# A minibinder against a bacterial cupin, swap by swap

The target is a bacterial cupin, possibly a single domain of it: MRAEDLIERLGLQPHPEGGWYRETWRAPSADGGRGAGTAIYYLLARGQRSHWHRVDASEIWLHHAGAALRLLTARDGVMRTRRLGTDWAAGELPQAVVAPGEWQAAEVDGDWVLVSCVVAPAFSFDGFEMAPPGWTPDGV

The starting minibinder is: SQEEKELKEDYVELADLFYAAIIEQVEKKVSDPKIQERLKKKAEKLYDIFLEILSNVENILEPEVKEEMRKKFLEYFEEMLKILKEAEAQ

Structure prediction before any mutation:
């Protein structure tokens, strides 16, 4: 299975942070506000990244298939790296939670990785912030 | 230098990704073709202006220049989000 086949099969589109996604679920809201959550499929191919960004809500990354994903997070000058995948013996875990306002970025350790990302409360571009290029978490 | 080239390429990549995402959202959310064309042209103008600024910048690794480029990128991002908000109101 090639990344291009998954992109076509799952109907994925470019994401502003990098990679490919499609929103698969959005909880209804009573009066046009934010619902309880959203879910997307998210794919990274070799050489692509989820660039440094943050959201104003909790985000859960759930590994489904492909290579391991390296999830980088930073808050208050502390950087953390986690490997998302299914190789339990190598210390990979298939799930990680990123706190609201925590900076996050991701890379793939292979040809491609497919995950879901769940955001709670529902994702809104009003709560989405991209870091400019060349920015790194202040961990000096 | 290689580092300057890589930083400029990162700016282009992110500007392209955001522009493509905004165009797609405008096409999905706006059914009136006259309003859709206006919003897409507005996004294209912002994108073209940012790329022109980037192509003309010198010494992008100098602290003052680096900070100015970050500000211009954030302005680009914010203006694109205004387009998205207008499209959502349609």
């Amino acid at each position: 299975m090639r990344a291009e086949d998954l992109i076509e099969r799952l109907g994925l589109q470019p994401h502003p942070e990098g990679g490919w996604y499609r929103e698969t679920w959005r909880a209804p809201s009573a009066d046009g506000g934010r619902g309880a959550g959203t879910a997307i499929y998210y794919l990274l191919a070799r050489g692509q990244r989820s660039h440094w960004h943050r959201v104003d809500a909790s985000e859960i990354w759930l590994h489904h298939a492909g290579a391991a994903l390296r999830l980088l997070t930073a808050r208050d000058g502390v950087m953390r790296t986690r490997r998302l995948g299914t190789d339990w013996a190598a210390g990979e875990l298939p799930q990680a939670v990123v706190a609201p306002g925590e900076w996050q970025a991701a890379e793939v350790d292979g040809d491609w990785v497919l995950v879901s990302c769940v955001v709670a409360p529902a994702f809104s571009f009003d709560g989405f912030e991209m870091a400019p290029p060349g920015w790194t978490p202040d961990g000096v | 230098s290689q580092e300057e080239k890589e930083l400029k390429e990162d700016y282009v990549e992110l500007a392209d990704l955001f522009y493509a995402a905004i165009i797609e959202q405008v096409e999905k959310k706006v059914s009136d073709p006259k309003i859709q064309e206006r919003l897409k042209k507005k996004a294209e103008k912002l994108y073209d202006i940012f790329l022109e600024i980037l192509s003309n910048v010198e010494n992008i690794l100098e602290p003052e220049v680096k900070e100015e480029m970050r500000k211009k990128f954030l302005e680009y991002f914010e203006e694109m989000l205004k387009i998205l908000k207008e499209a959502e109101a349609q």

All structures and effects on binding here are computed predictions, and none is measured.

## Helix 1 near the target's Gln13

The first mutant, E24R+K28R, is predicted to be unfavorable for binding. In the template, meaning the best design so far, binder Glu24 hydrogen-bonds to target Gln13, while binder Lys28 has no steady partner. With two long, positive arginines, the binder cannot be placed reliably on the target. Either swap could be responsible.

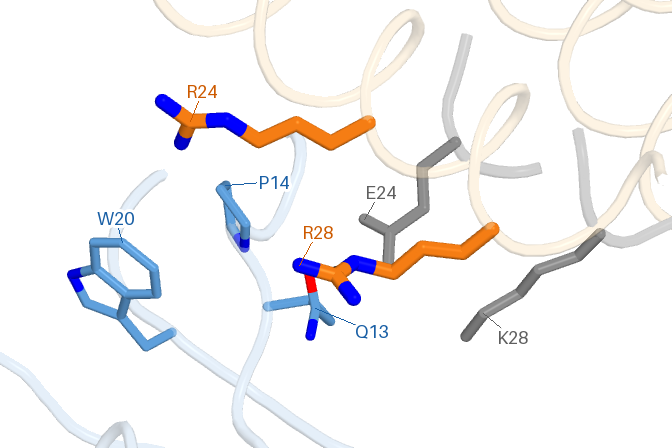
E24R+K28R near target Gln13, Pro14 and Trp20, with old side chains gray, new ones orange and target residues blue. In every panel, a dashed line is a polar contact in that particular model; the text goes by what most predictions agree on, which may be fewer bonds.

E24Y+K85N is classed as reducing predicted affinity. It replaces two polar partners of the target: Glu24, which bonds to target Gln13, and Lys85 on helix 3, which forms a salt bridge with target Asp126. No dependable pose emerges, and the two effects cannot be separated.

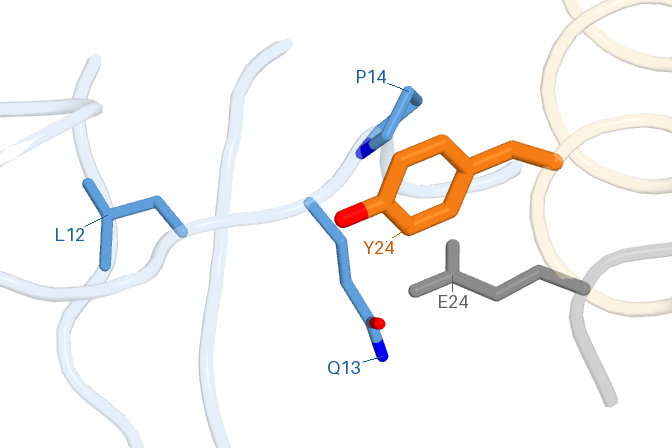
E24Y beside target Leu12, Gln13 and Pro14.

## The target strands around Phe128 and Gln13

The likely effect of F77Y is that modelled binding gets neither stronger nor weaker. Binder Phe77 lies against target Phe128, Glu129 and Met130. Tyrosine drops the Glu129 contact and adds a hydrogen bond to the Phe128 backbone, which may only repay the cost of taking its hydroxyl out of water.

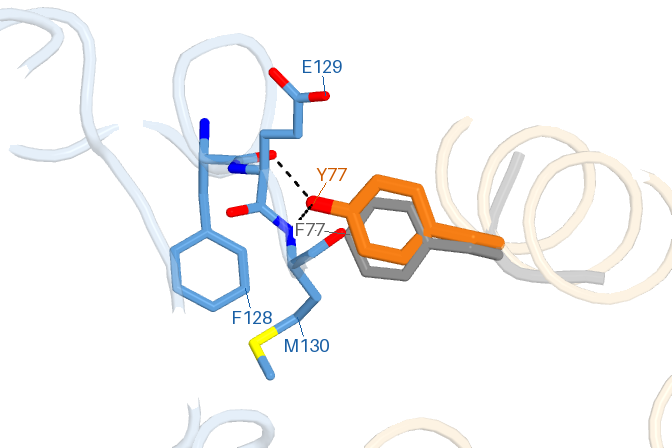
F77Y beside target Phe128, Glu129 and Met130.

One would expect E24N+F77Y to bind about as tightly as the template. Binder Tyr77 repeats its backbone bond, while Asn24 touches target Gln13 without the hydrogen bond glutamate made. Binder Gln25 gains a bond to target Tyr21, and binder Leu17 leaves target Pro16. Gains and losses seem to cancel.

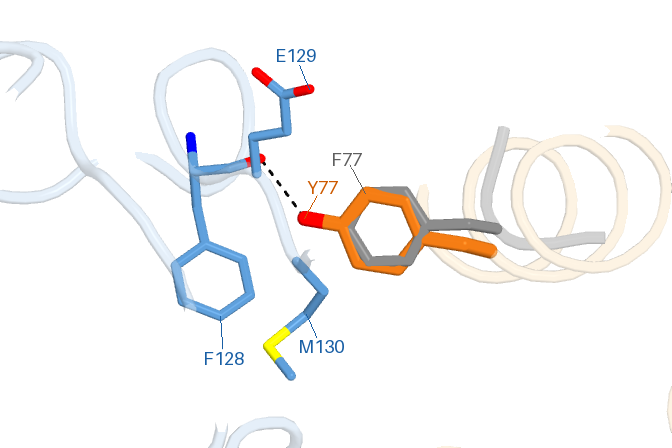
The F77Y swap of this pair, with target Phe128, Glu129 and Met130.

Predicted binding deteriorates after K28Y. Binder Lys28 has no stable contact to lose, yet the mutant has no trustworthy pose, so the contacts leave this unexplained. A bulky ring may be hard to accommodate here.

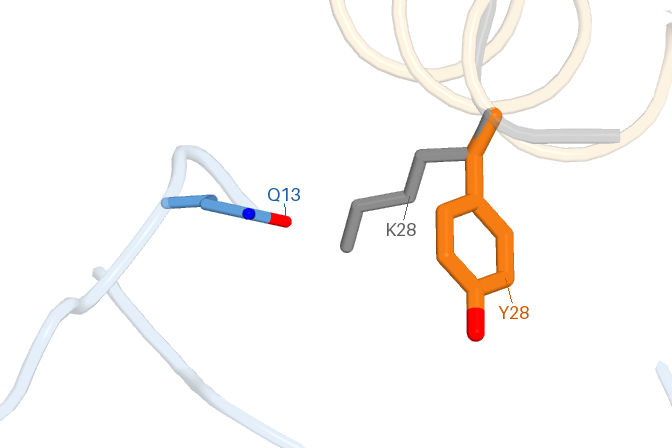
K28Y laid onto the template's pose, near target Gln13.

E24S is computed to be favorable, and this mutant becomes the template. Serine keeps the hydrogen bond to target Gln13 and also rests against target Pro14. Binder Ala21 now meets target Pro14 and His15, and binder Gln25 bonds to target Tyr21, although binder Asp10 and Leu17 lose their proline contacts. A short polar side chain plausibly lets this part of the helix sit closer to the strand.

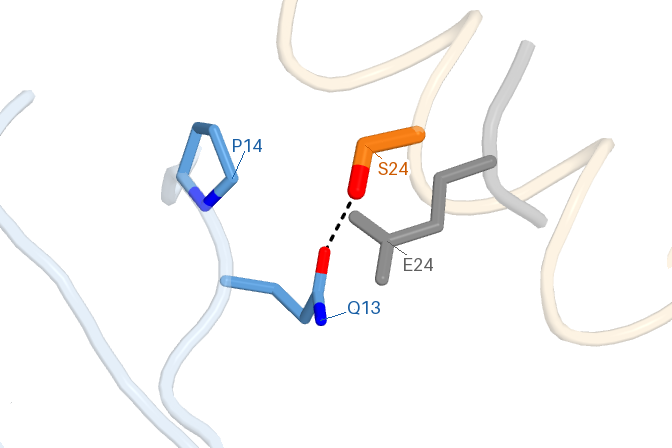
E24S beside target Gln13 and Pro14.

The prediction for A21T+K28E is affinity-neutral. Binder Ala21 touches target Pro14, His15 and Pro16, whereas the branched threonine keeps only Pro16. Binder Lys28 grazes target Gln13 and Arg22, and glutamate finds no steady partner. The Gln25 bond to target Tyr21 disappears, perhaps offset by a new salt bridge from binder Asp10 to target Arg49.

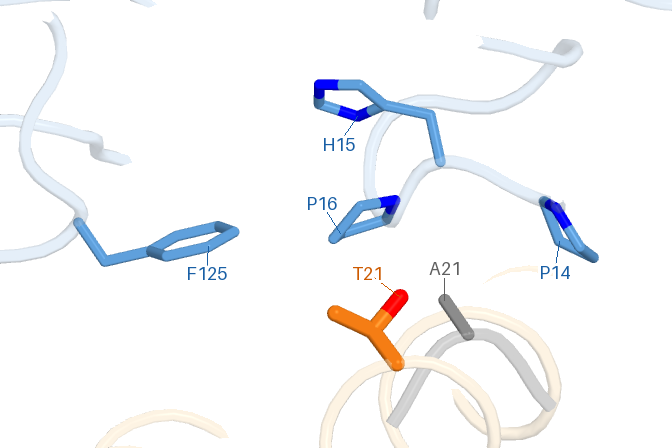
A21T among target Pro14, His15, Pro16 and Phe125.

## The target's proline-bearing loops

Y11L is likely to make binding much weaker, according to the prediction. Binder Tyr11 rests on target Pro133, and with leucine no reliable complex is found. Aromatic faces pair well with proline rings, and a branched aliphatic side chain is probably a poor substitute here.

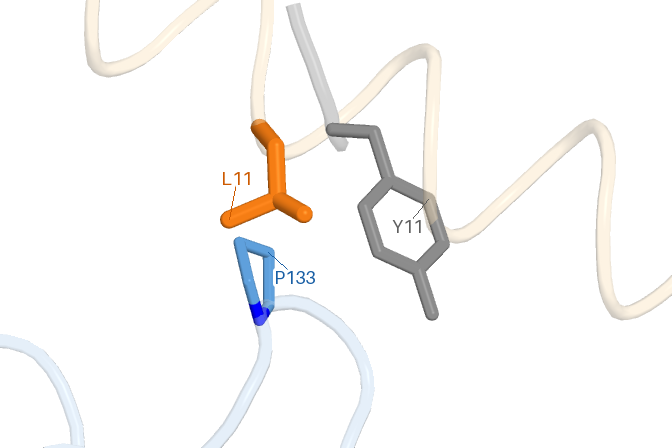
Y11L beside target Pro133.

The F18Y mutant is expected to bind more weakly than the template. Binder Phe18 sits against target Pro16, and adding just a hydroxyl leaves the binder's placement uncertain. This spot may lack either room or a partner for a polar tip.

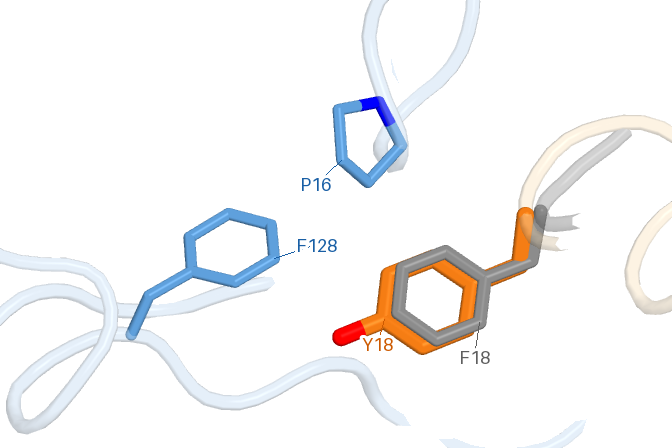
F18Y near target Pro16 and Phe128.

After Y11W+R70V, modelled binding declines. Binder Trp11 reaches target Pro132 as well as Pro133. Binder Val70 keeps arginine's contact with Pro132 and adds target Met130, but loses the hydrogen bond to the backbone of target Gly134. The whole pose also changes, so the new contacts are not simple additions, and neither swap can be blamed alone.

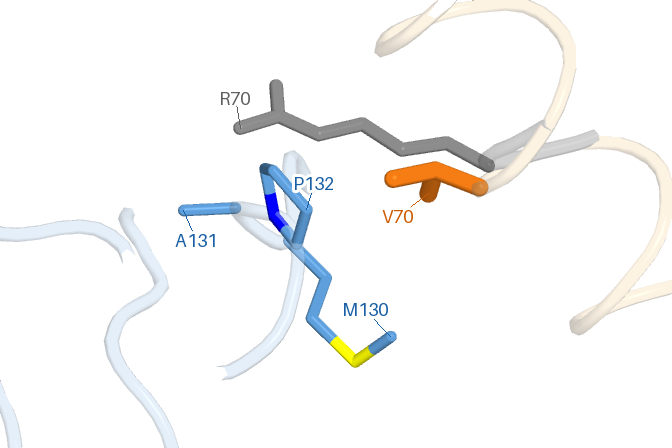
R70V near target Met130, Ala131 and Pro132, with the old binder laid onto the new pose.

R70A has essentially no predicted effect. Alanine also gives up the bond to target Gly134 but still touches target Pro132, and binder Asp10 picks up target Pro133. The arginine's hydrogen bond appears dispensable, so its loss alone is unlikely to explain the previous mutant.

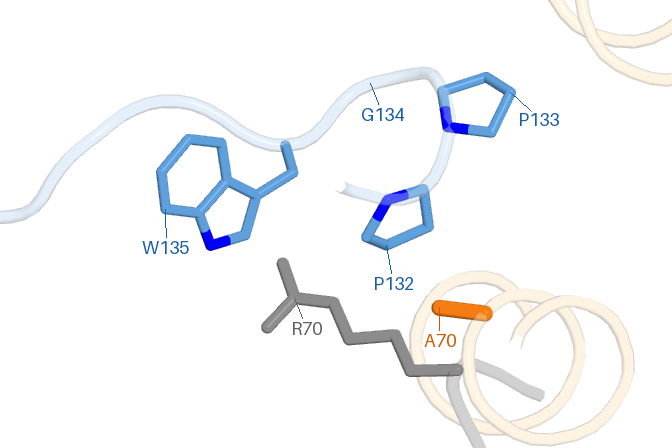
R70A beside target Pro132, Pro133, Gly134 and Trp135.

## Around the target's His51

L14Y+K28E is predicted to be strongly affinity-enhancing, and both swaps enter the template. Binder Tyr14 retains leucine's packing against target His51, Met130 and Pro133 and adds a hydrogen bond to His51, while binder Glu28 only brushes target Gln13. Binder Glu13 also bonds to His51, Phe18 reaches target Met130, and Ala20 takes over target Pro14 from Ala21. Helix 3 loses contacts with target Gly134 and Glu129. A ring that packs while offering histidine a hydroxyl is an attractive explanation, but L14Y is never tested alone, so the gain belongs to the pair.

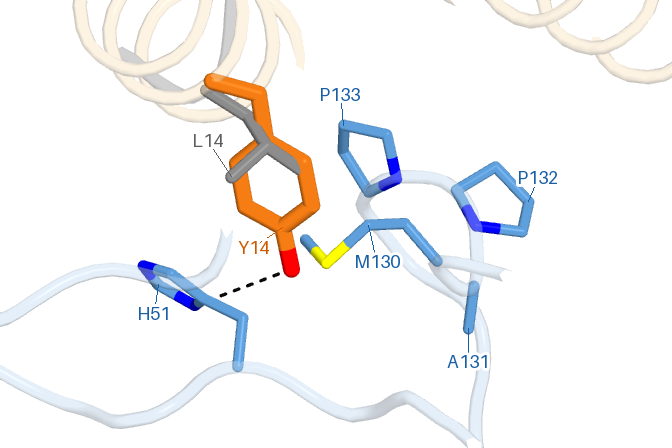
L14Y among target His51, Met130, Ala131, Pro132 and Pro133.

The expected effect of L17N is weaker binding. Binder Leu17 lies against target Gly18, whereas asparagine merely skims target His15, Pro16, Gly18 and His51. Binder Phe18 also loses target Met130. Glycine leaves its backbone exposed, and leucine probably covers that surface better than a smaller, polar amide.

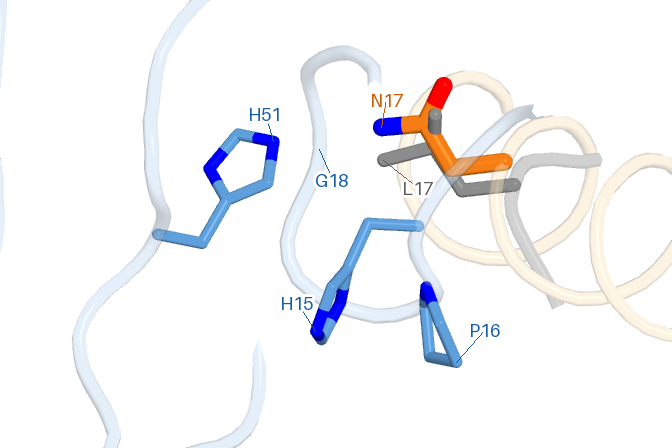
L17N near target His15, Pro16, Gly18 and His51.

## Both helices against the target's Pro16 and Met130 to Pro133

One would expect R70N to hold the target about as tightly as the template does. Binder Arg70 now only touches target Pro132, and asparagine does the same. As with alanine, neither length nor positive charge seems necessary.

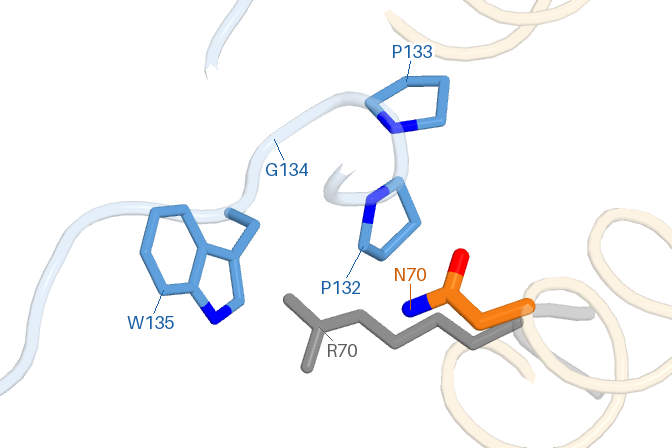
R70N beside target Pro132, Pro133, Gly134 and Trp135.

Computed binding deteriorates sharply after L7W+A21N. In the template, binder Leu7 meets target Pro133, and binder Ala21 fits against target His15 and Pro16. Both swaps add bulk, and no convincing pose remains. Crowding is plausible, but it could arise at either site.

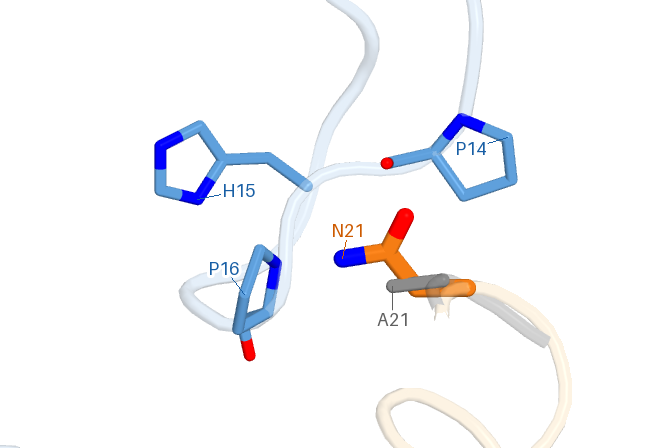
A21N beside target Pro14, His15 and Pro16.

F77I comes out with no appreciable effect on predicted binding. The binder's ring contacts with target Phe128 and Met130 shrink to a glancing touch on Met130, while binder Ala21 regains target Pro14. Together with F77Y, this suggests a tolerant position that contributes less than its contacts imply.

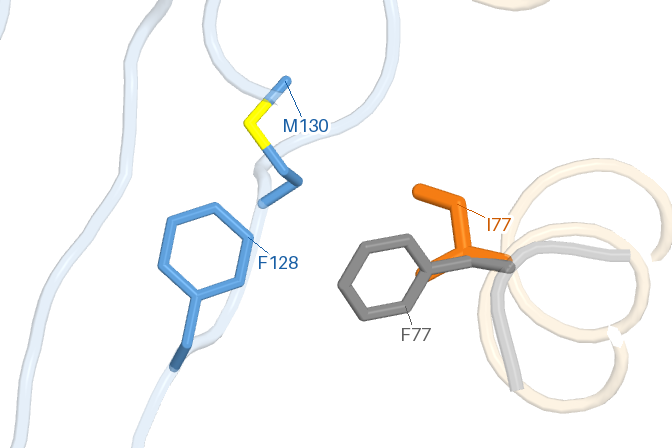
F77I near target Phe128 and Met130.

F18M is classed as enhancing predicted affinity and joins the template. Binder Phe18 touches target Pro16 and Met130, while methionine keeps only Pro16, so the contacts do not explain the gain. A flexible nonpolar chain may fit more comfortably than a rigid ring, which would also agree with the F18Y result.

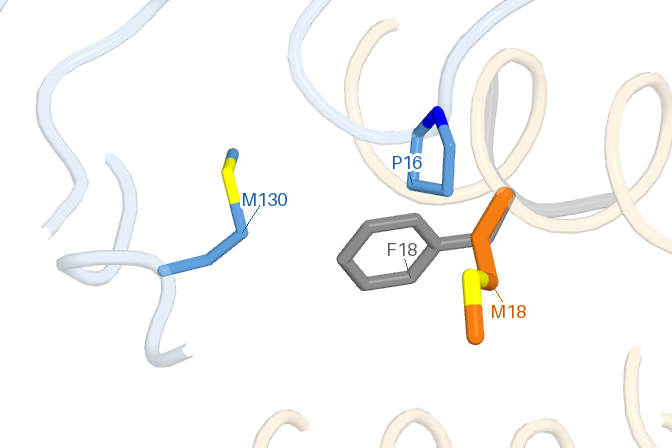
F18M near target Pro16 and Met130.

With F73L, modelled binding is likely to get neither stronger nor weaker. Binder Phe73 spans target Pro132 and Pro133, and leucine retains only the latter. Binder Phe77 also loses target Phe128. New contacts may compensate, as binder Asp10, Tyr14 and Leu17 reach target Pro133, Pro132 and Pro16, respectively.

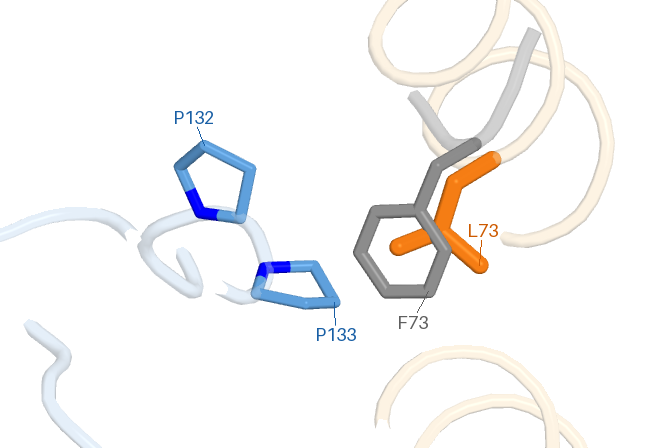
F73L beside target Pro132 and Pro133.

S24Q+R70M is expected to bind more weakly than the template. Binder Met70 extends beyond target Pro132 to Gly134 and Trp135. However, binder Gln24 touches target Gln13 without serine's hydrogen bond, and binder Ala21 loses target His15. A longer residue 24 may push the helix away, although the pair does not isolate that effect.

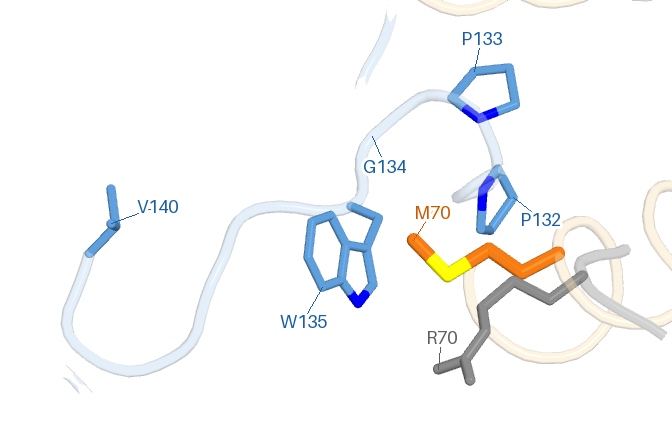
R70M among target Pro132, Pro133, Gly134, Trp135 and Val140.

## The interface as a whole

The best design carries L14Y+F18M+E24S+K28E and is predicted to bind far better than the start: SQEEKELKEDYVEYADLMYAAIISQVEEKVSDPKIQERLKKKAEKLYDIFLEILSNVENILEPEVKEEMRKKFLEYFEEMLKILKEAEAQ

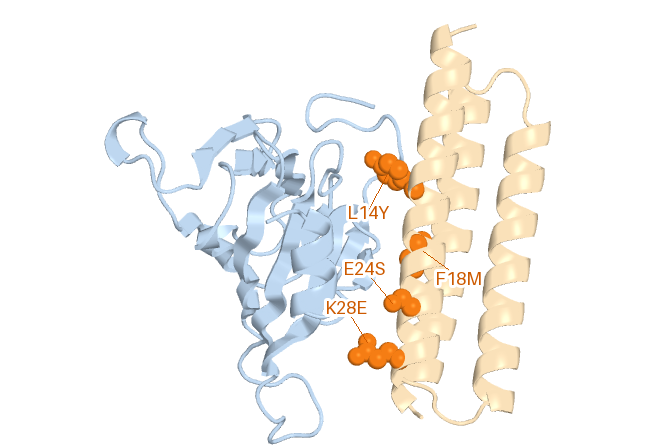
The final complex, with the target pale blue, the binder pale orange and side chains that differ from the start as orange spheres.

The predictions favor a binder whose helix 1 covers the target's prolines and bonds to nearby polar side chains. For packing, they favor Tyr11 on target Pro133, Leu17 over target Gly18, flexible Met18 on target Pro16, and a small residue such as Ala21 against target His15 and Pro16. For hydrogen bonds, they favor short Ser24 at target Gln13, and Tyr14 at target His51, introduced together with Glu28. In the final model, binder Glu13 also bonds to His51, binder Gln25 and Glu28 bond to Gln13, and Gln25 reaches target Tyr21.

Helix 3 appears more forgiving, accepting alanine or asparagine at 70, leucine at 73, and tyrosine or isoleucine at 77. Its Leu81 and Leu84 cover target Phe125 and its Lys85 pairs with target Asp126, though no single swap tests these contacts.

The predictions argue against leucine at binder position 11, asparagine at 17, and tyrosine at 18 or 28. With less certainty, because the swaps come in pairs, they also disfavor long or bulky residues at 24, Trp11 combined with Val70, and enlarging positions 7 and 21 together.